The target was an SCP domain-containing protein from bacteria of the family Pseudomonadaceae. Its site centred on a β-strand, with a helix and several loops nearby, and offered backbone hydrogen-bonding groups, aromatic side chains and positively charged arginines.

Target sequence: MRGDTCGKARRPDNGKIATRQSGTILQHETAPMPTRYLPHCLAVLLLSACASASAQQTPHAKAPGSRLATAEVQTLLHEHNRARAAVGVAPLQWSAPVAKTAQRWADHLATSSCRMQHSRGSGYGENLFIGTAGHYGVKDAALAWEQEKRLYRGGVLKVGKTQGIGHYTQMVWRDTRRLGCARSQCSNRVIVVCNYEPAGNYLGKAPY

Starting minibinder, 72 residues: MRRRFDGRITKEEALEIAKEHEDFRKDVEEILREIEDLDDEERRRRFREFIRGIRYERDEDGKIHVSLTAVN

Every structure and every change in binding described here came from prediction rather than measurement.

At the start, the binder's second strand paired with the target strand, V66 with target T132 and L68 with target I130. Just beyond it, A70 rested against target M116, H118 and L128. On the binder's second helix, D23, D27 and E30 faced target S187, R189 and R115.

## Trial 1: K26R+S67A

Between the starting design and the K26R+S67A variant, neither was predicted to be the better binder. Position 26, on the second helix, only grazed target R115 as either lysine or arginine. On the second strand, alanine lay against target F129 and Y136 as serine had, suggesting that this contact did not need the hydroxyl. The binder shifted on the target, and the mutations were not kept.

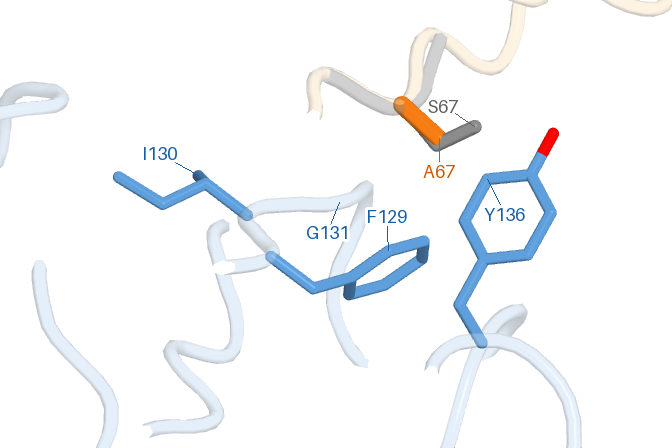
S67A near target F129 and Y136, with the old side chain in gray, the new one in orange and target residues in blue. Dashes in these pictures mark polar contacts in a single prediction; the text follows the consensus of the predictions, so the two can differ.

## Trial 2: H21N+N72D

Carrying H21N+N72D, the binder was expected to attach about as firmly as before. Loop residue 21 brushed target T132 in both forms. The terminal N72 had lightly touched target T162, G166 and H167, while aspartate reached only H167. Although the binder moved, both positions remained peripheral, and the starting design stayed in place.

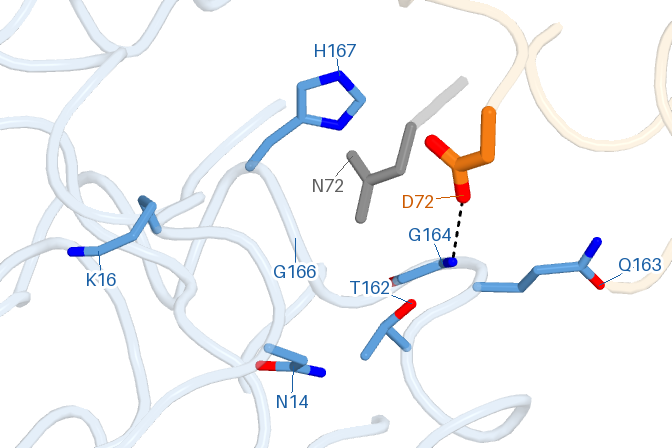
N72D with target T162, G166 and H167 among the surrounding residues.

## Trial 3: R45P+R55D

In brief, the prediction for R45P+R55D was far worse. R55, on the first strand, had lain against target Q147 and hydrogen-bonded to it, while R45 had grazed target Q163. The variant could not be placed reliably and was dropped. Proline may have disrupted the third helix, or the short, negative aspartate may have suited position 55 poorly, but the effects could not be separated.

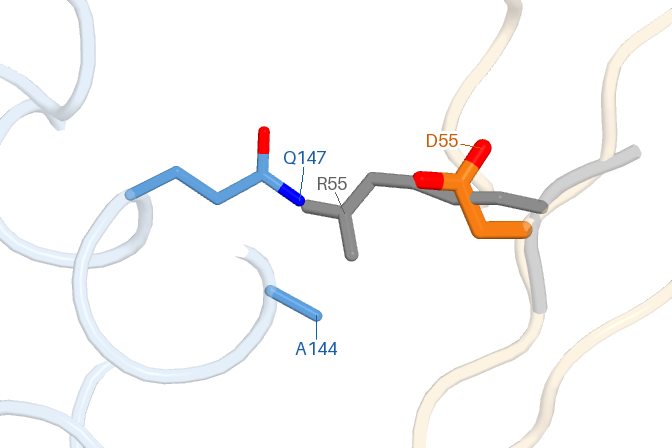
R55D beside target A144 and Q147.

## Trial 4: R4K+E57D+T69I

R4K+E57D+T69I brought essentially no change in predicted binding. Loop position 4 had no stable target contact either way. On the first strand, D57 kept glutamate's hydrogen bonds to target H135 and Y136 but leaned on H135 instead of Y136. On the second, isoleucine extended the contact of residue 69 from target W145 to E148 and H167. Meanwhile, L68 lost its packing against target I130, and A70 against target M116. Gains and losses may have cancelled, and the starting design was retained.

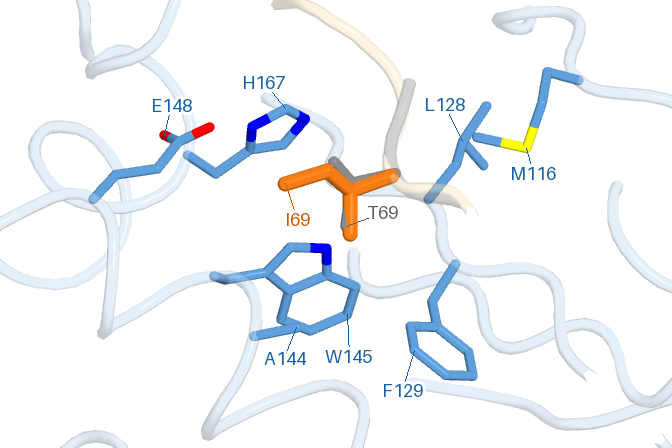
T69I among target W145, E148 and H167.

## Trial 5: D27W+A70Y

Swapping in D27W+A70Y left a far weaker predicted binder, which was discarded. D27 had formed a salt bridge with target R189, and A70 had nestled against target M116, H118 and L128. No dependable model of the new complex emerged. Tryptophan removed the charge and tyrosine may have been too bulky, so either could have been responsible.

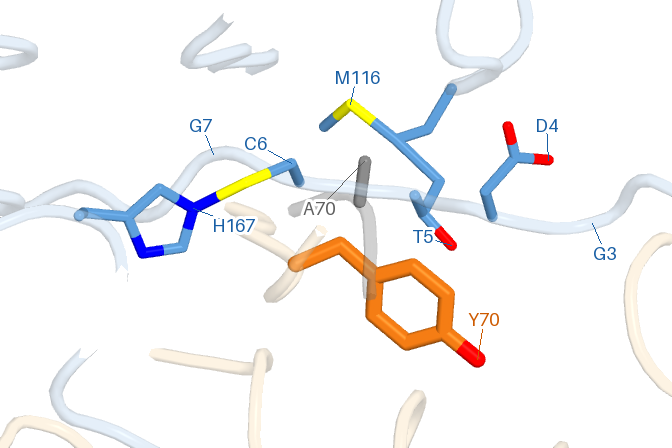
A70Y with target D4, T5, M116 and H167.

## Trial 6: D6H+D27L

Of the starting design and the D6H+D27L variant, the starting design was the better predicted binder and was kept. Loop position 6 had no lasting target contact in either. L27 lay against target R189 but could not pair with its charge. D23 and E30 formed salt bridges with R189 instead, giving up their respective bonds to target S187 and R115. An acid at 27 therefore seemed to free its neighbours for other partners, though D27L was not tested alone.

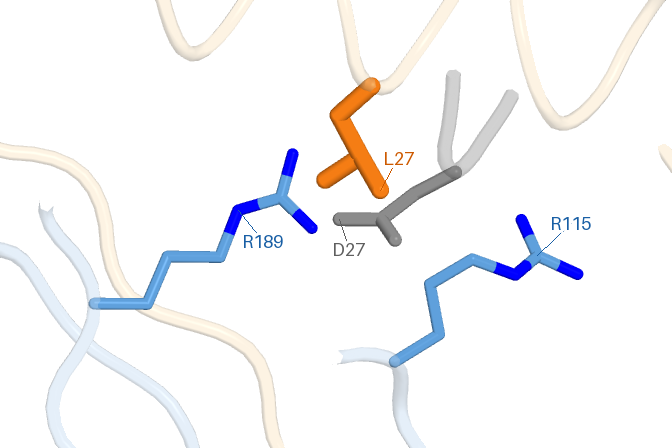
D27L near target R115 and R189.

## Trial 7: F5S+H21N+S67A

With F5S+H21N+S67A, the binder was predicted to attach more firmly, and this became the best design so far. Local contacts hardly changed: loop residue 5 had no stable partner, N21 skimmed target T132, and A67 stayed on target F129 and Y136. The binder shifted, however. V71 settled against target G166 and H167, N72 gained a backbone hydrogen bond to target H118, and L68 lost its packing on target I130. H21N and S67A had each appeared in a neutral trial, which pointed to F5S or to the combination.

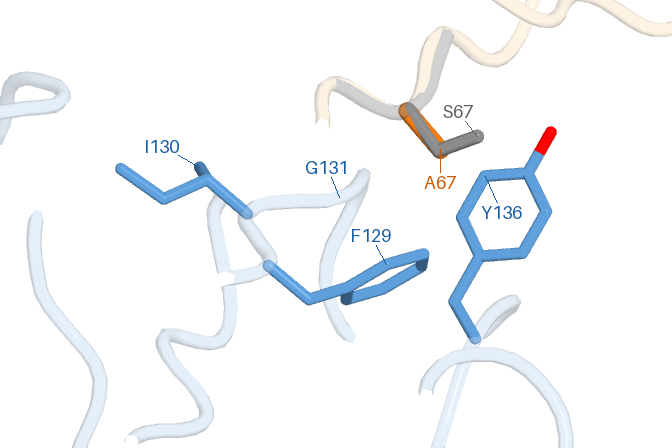
S67A alongside target F129, I130, G131 and Y136.

## Trial 8: D27Q+V66L

The computed verdict on D27Q+V66L was much worse than the best design so far. D27 had paired with target R189, and the backbone of V66 had hydrogen-bonded to target T132. The variant's placement was too uncertain to reveal new contacts. Glutamine lacks the charge for a salt bridge, and leucine favors strands less than β-branched valine, so either may have contributed. Neither was kept.

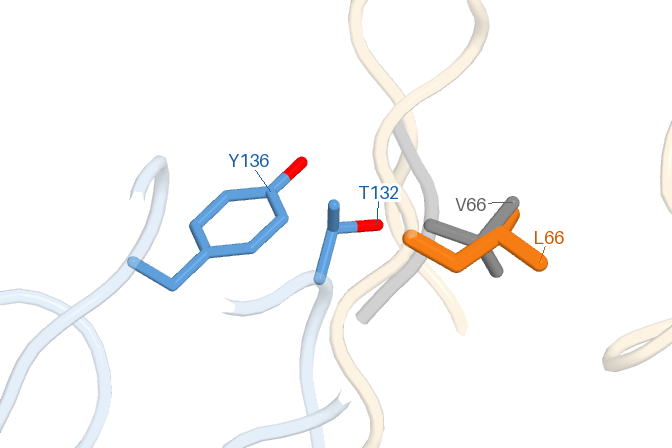
V66L near target T132 and Y136, with the variant laid onto the earlier design's pose.

## Trial 9: D23E+V66S+N72A

D23E+V66S+N72A gave a far worse predicted binder and was set aside. The longer E23 exchanged a hydrogen bond to target S187 for a salt bridge with target R189. S66 preserved the backbone bonds to target T132, but neighbouring H65 lost its own to target Y136. A72 rested on target H118, without the backbone bonds N72 had made to target H118 and E126. The new salt bridge evidently did not compensate, perhaps because serine supported the strand less well than valine.

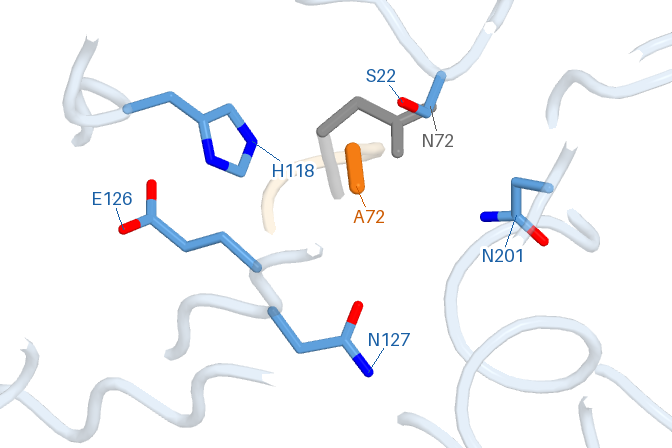
N72A near target H118, E126 and N127.

## Trial 10: Y56F+L68Y

Between the Y56F+L68Y variant and the best design so far, prediction favored the latter, which was retained. On the first strand, F56 lost tyrosine's faint contact with target Y136. Y68 kept the backbone pairing with target I130, added packing against target M116, I130 and R189, and hydrogen-bonded to R189. Farther along, however, A70 lost its backbone pairing with target L128, and V71 its packing on target G166 and backbone bond to H167. The large ring may have gained its contacts by displacing the binder's tail.

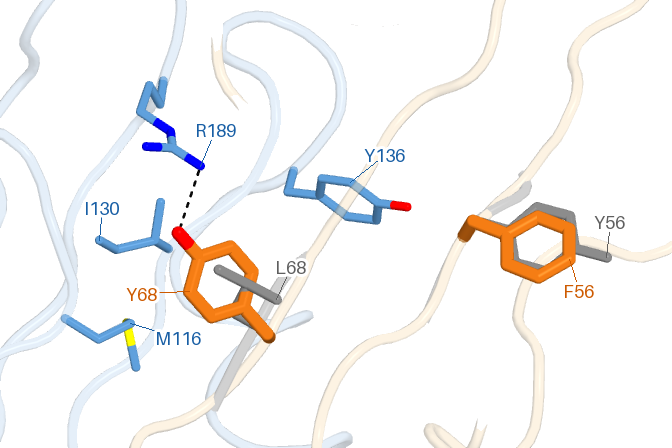
L68Y and Y56F with target M116, I130, Y136 and R189.

## Trial 11: A67S+A70E

Carrying A67S+A70E, the binder was expected to attach far less firmly, and the pair was rejected. No trustworthy bound arrangement was found. Serine at 67 had already been tolerated against target F129 and Y136, so suspicion fell on A70E. A long, charged side chain probably fitted poorly where a methyl group had met target M116, H118 and L128.

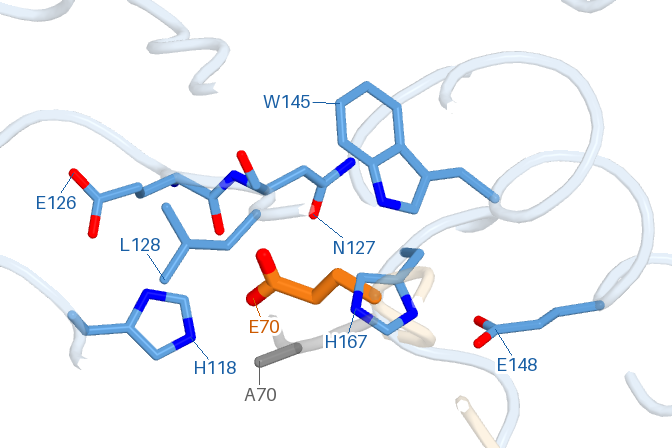
A70E among target H118, L128, E148 and H167, with the variant laid onto the earlier design's pose.

## Trial 12: R55A+V71A

Swapping in R55A+V71A left a binder predicted to be about equally good, so the best design so far stood. R55 had contacted target A144 and Q147, whereas A55 merely brushed target Y136. A71 only grazed target H118, losing valine's contacts with target G166 and H167 and its backbone bond to H118. N72 also lost its backbone bonds, while L68 regained packing on target I130 as the binder shifted. The lost contacts thus appeared dispensable or replaceable, suggesting that trial 3 had suffered from more than the removal of R55.

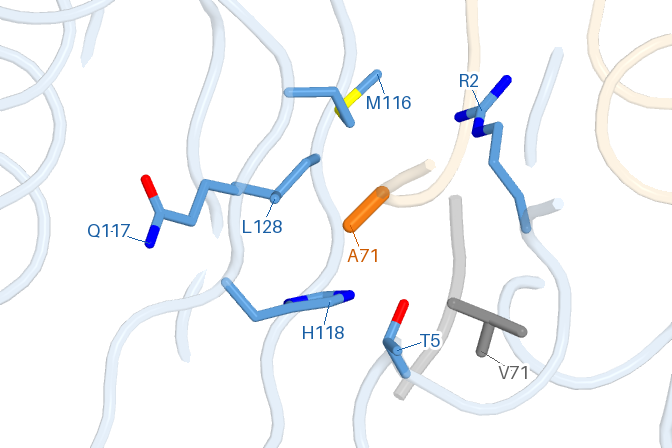
V71A near target M116, Q117 and H118, with the old binder laid onto the new pose.

## Trial 13: I54V+V71R

In a word, the prediction for I54V+V71R was better, and both mutations were carried forward. Residue 54, on the first strand, had no persistent target contact before or after. R71 gave up valine's contacts with target H118, G166 and H167 and only skimmed target M116, while N72 lost its backbone bonds to target H118 and E126. The contacts did not explain the gain, and neither mutation could be credited alone.

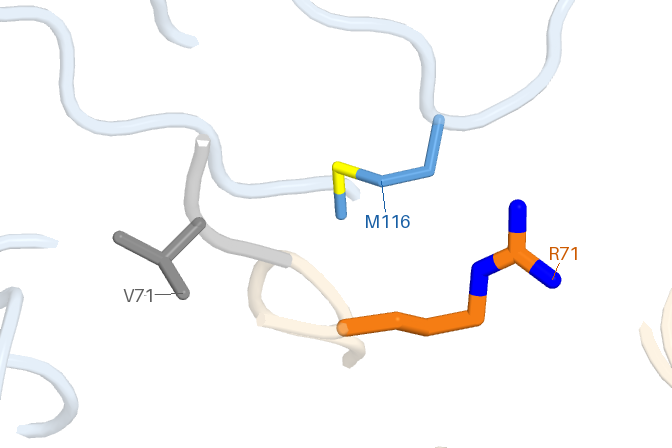
V71R near target M116, with the old binder laid onto the new pose.

## Trial 14: R8N+I51T

R8N+I51T produced a better predicted binder, which became the best design so far. Neither loop residue 8 nor residue 51, on the third helix, engaged the target steadily in either form, and E57 lost its hydrogen bond to target Y136. An effect within the binder's own fold was possible, but the interface offered no explanation.

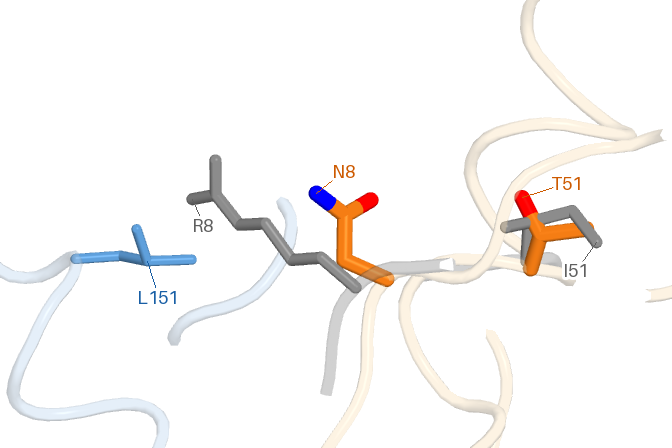
R8N and I51T, shown with target L151.

## Trial 15: D23E+A67S+L68I

Of the best design so far and the D23E+A67S+L68I variant, the former was predicted to bind better and was kept. E23 lay against target S187 and R189 but lost aspartate's hydrogen bonds to S187 and the backbone of target N188. S67 remained on target F129 and Y136, and I68 kept its pairing with target I130 while adding contact with target M116. Elsewhere, R52 and E57 gained packing, while D6 lost a backbone bond to target Q147 and R55 its contact with target A144. Glutamate may have been too long for the loop it faced, as in trial 9, although it was never tested alone.

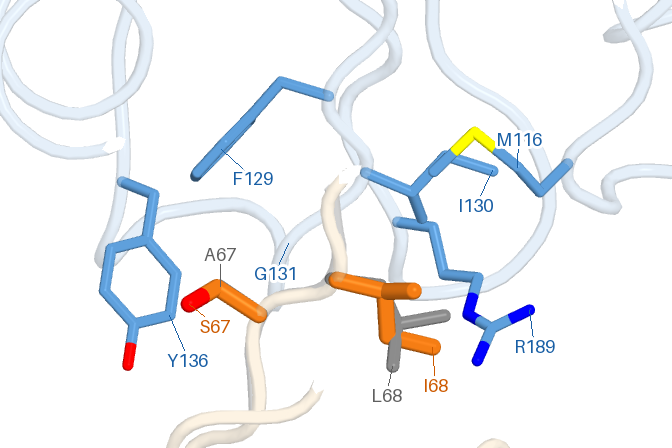
L68I and A67S with target M116, F129, I130 and Y136.

## The final design and its site

The best design overall came from trial 14. It carried F5S+R8N+H21N+I51T+I54V+S67A+V71R and was predicted to bind far better than the start, with a confidently modelled interface.

Final sequence: MRRRSDGNITKEEALEIAKENEDFRKDVEEILREIEDLDDEERRRRFREFTRGVRYERDEDGKIHVALTARN

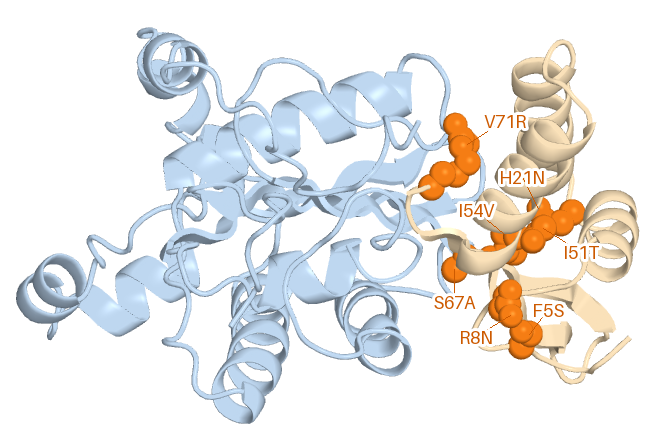
The whole final complex, with the target in pale blue, the binder in pale orange and side chains that differ from the start as orange spheres.

The predictions favored a binder whose residues 65 to 70 followed the target strand, held by backbone pairing at V66 and L68, with H65 against target H135 and Y136 and T69 against target W145. The preferred side chains were β-branched valine at 66, a small residue at 67, leucine at 68 and alanine at 70. They also favored an acidic helix face, with a short aspartate at 23 for target S187 and N188, aspartate at 27 for target R189, and E30 opposite target R115.

The changes to avoid, each seen only alongside other mutations, were neutralising position 27, lengthening 23, replacing V66 or L68, adding bulk or charge at 70, and combining proline at 45 with aspartate at 55. Extra contacts did not reliably improve predicted binding. The gains came from sets of mutations that lay mostly at the margins of the interface or outside it, leaving the paired strand and acidic helix in place.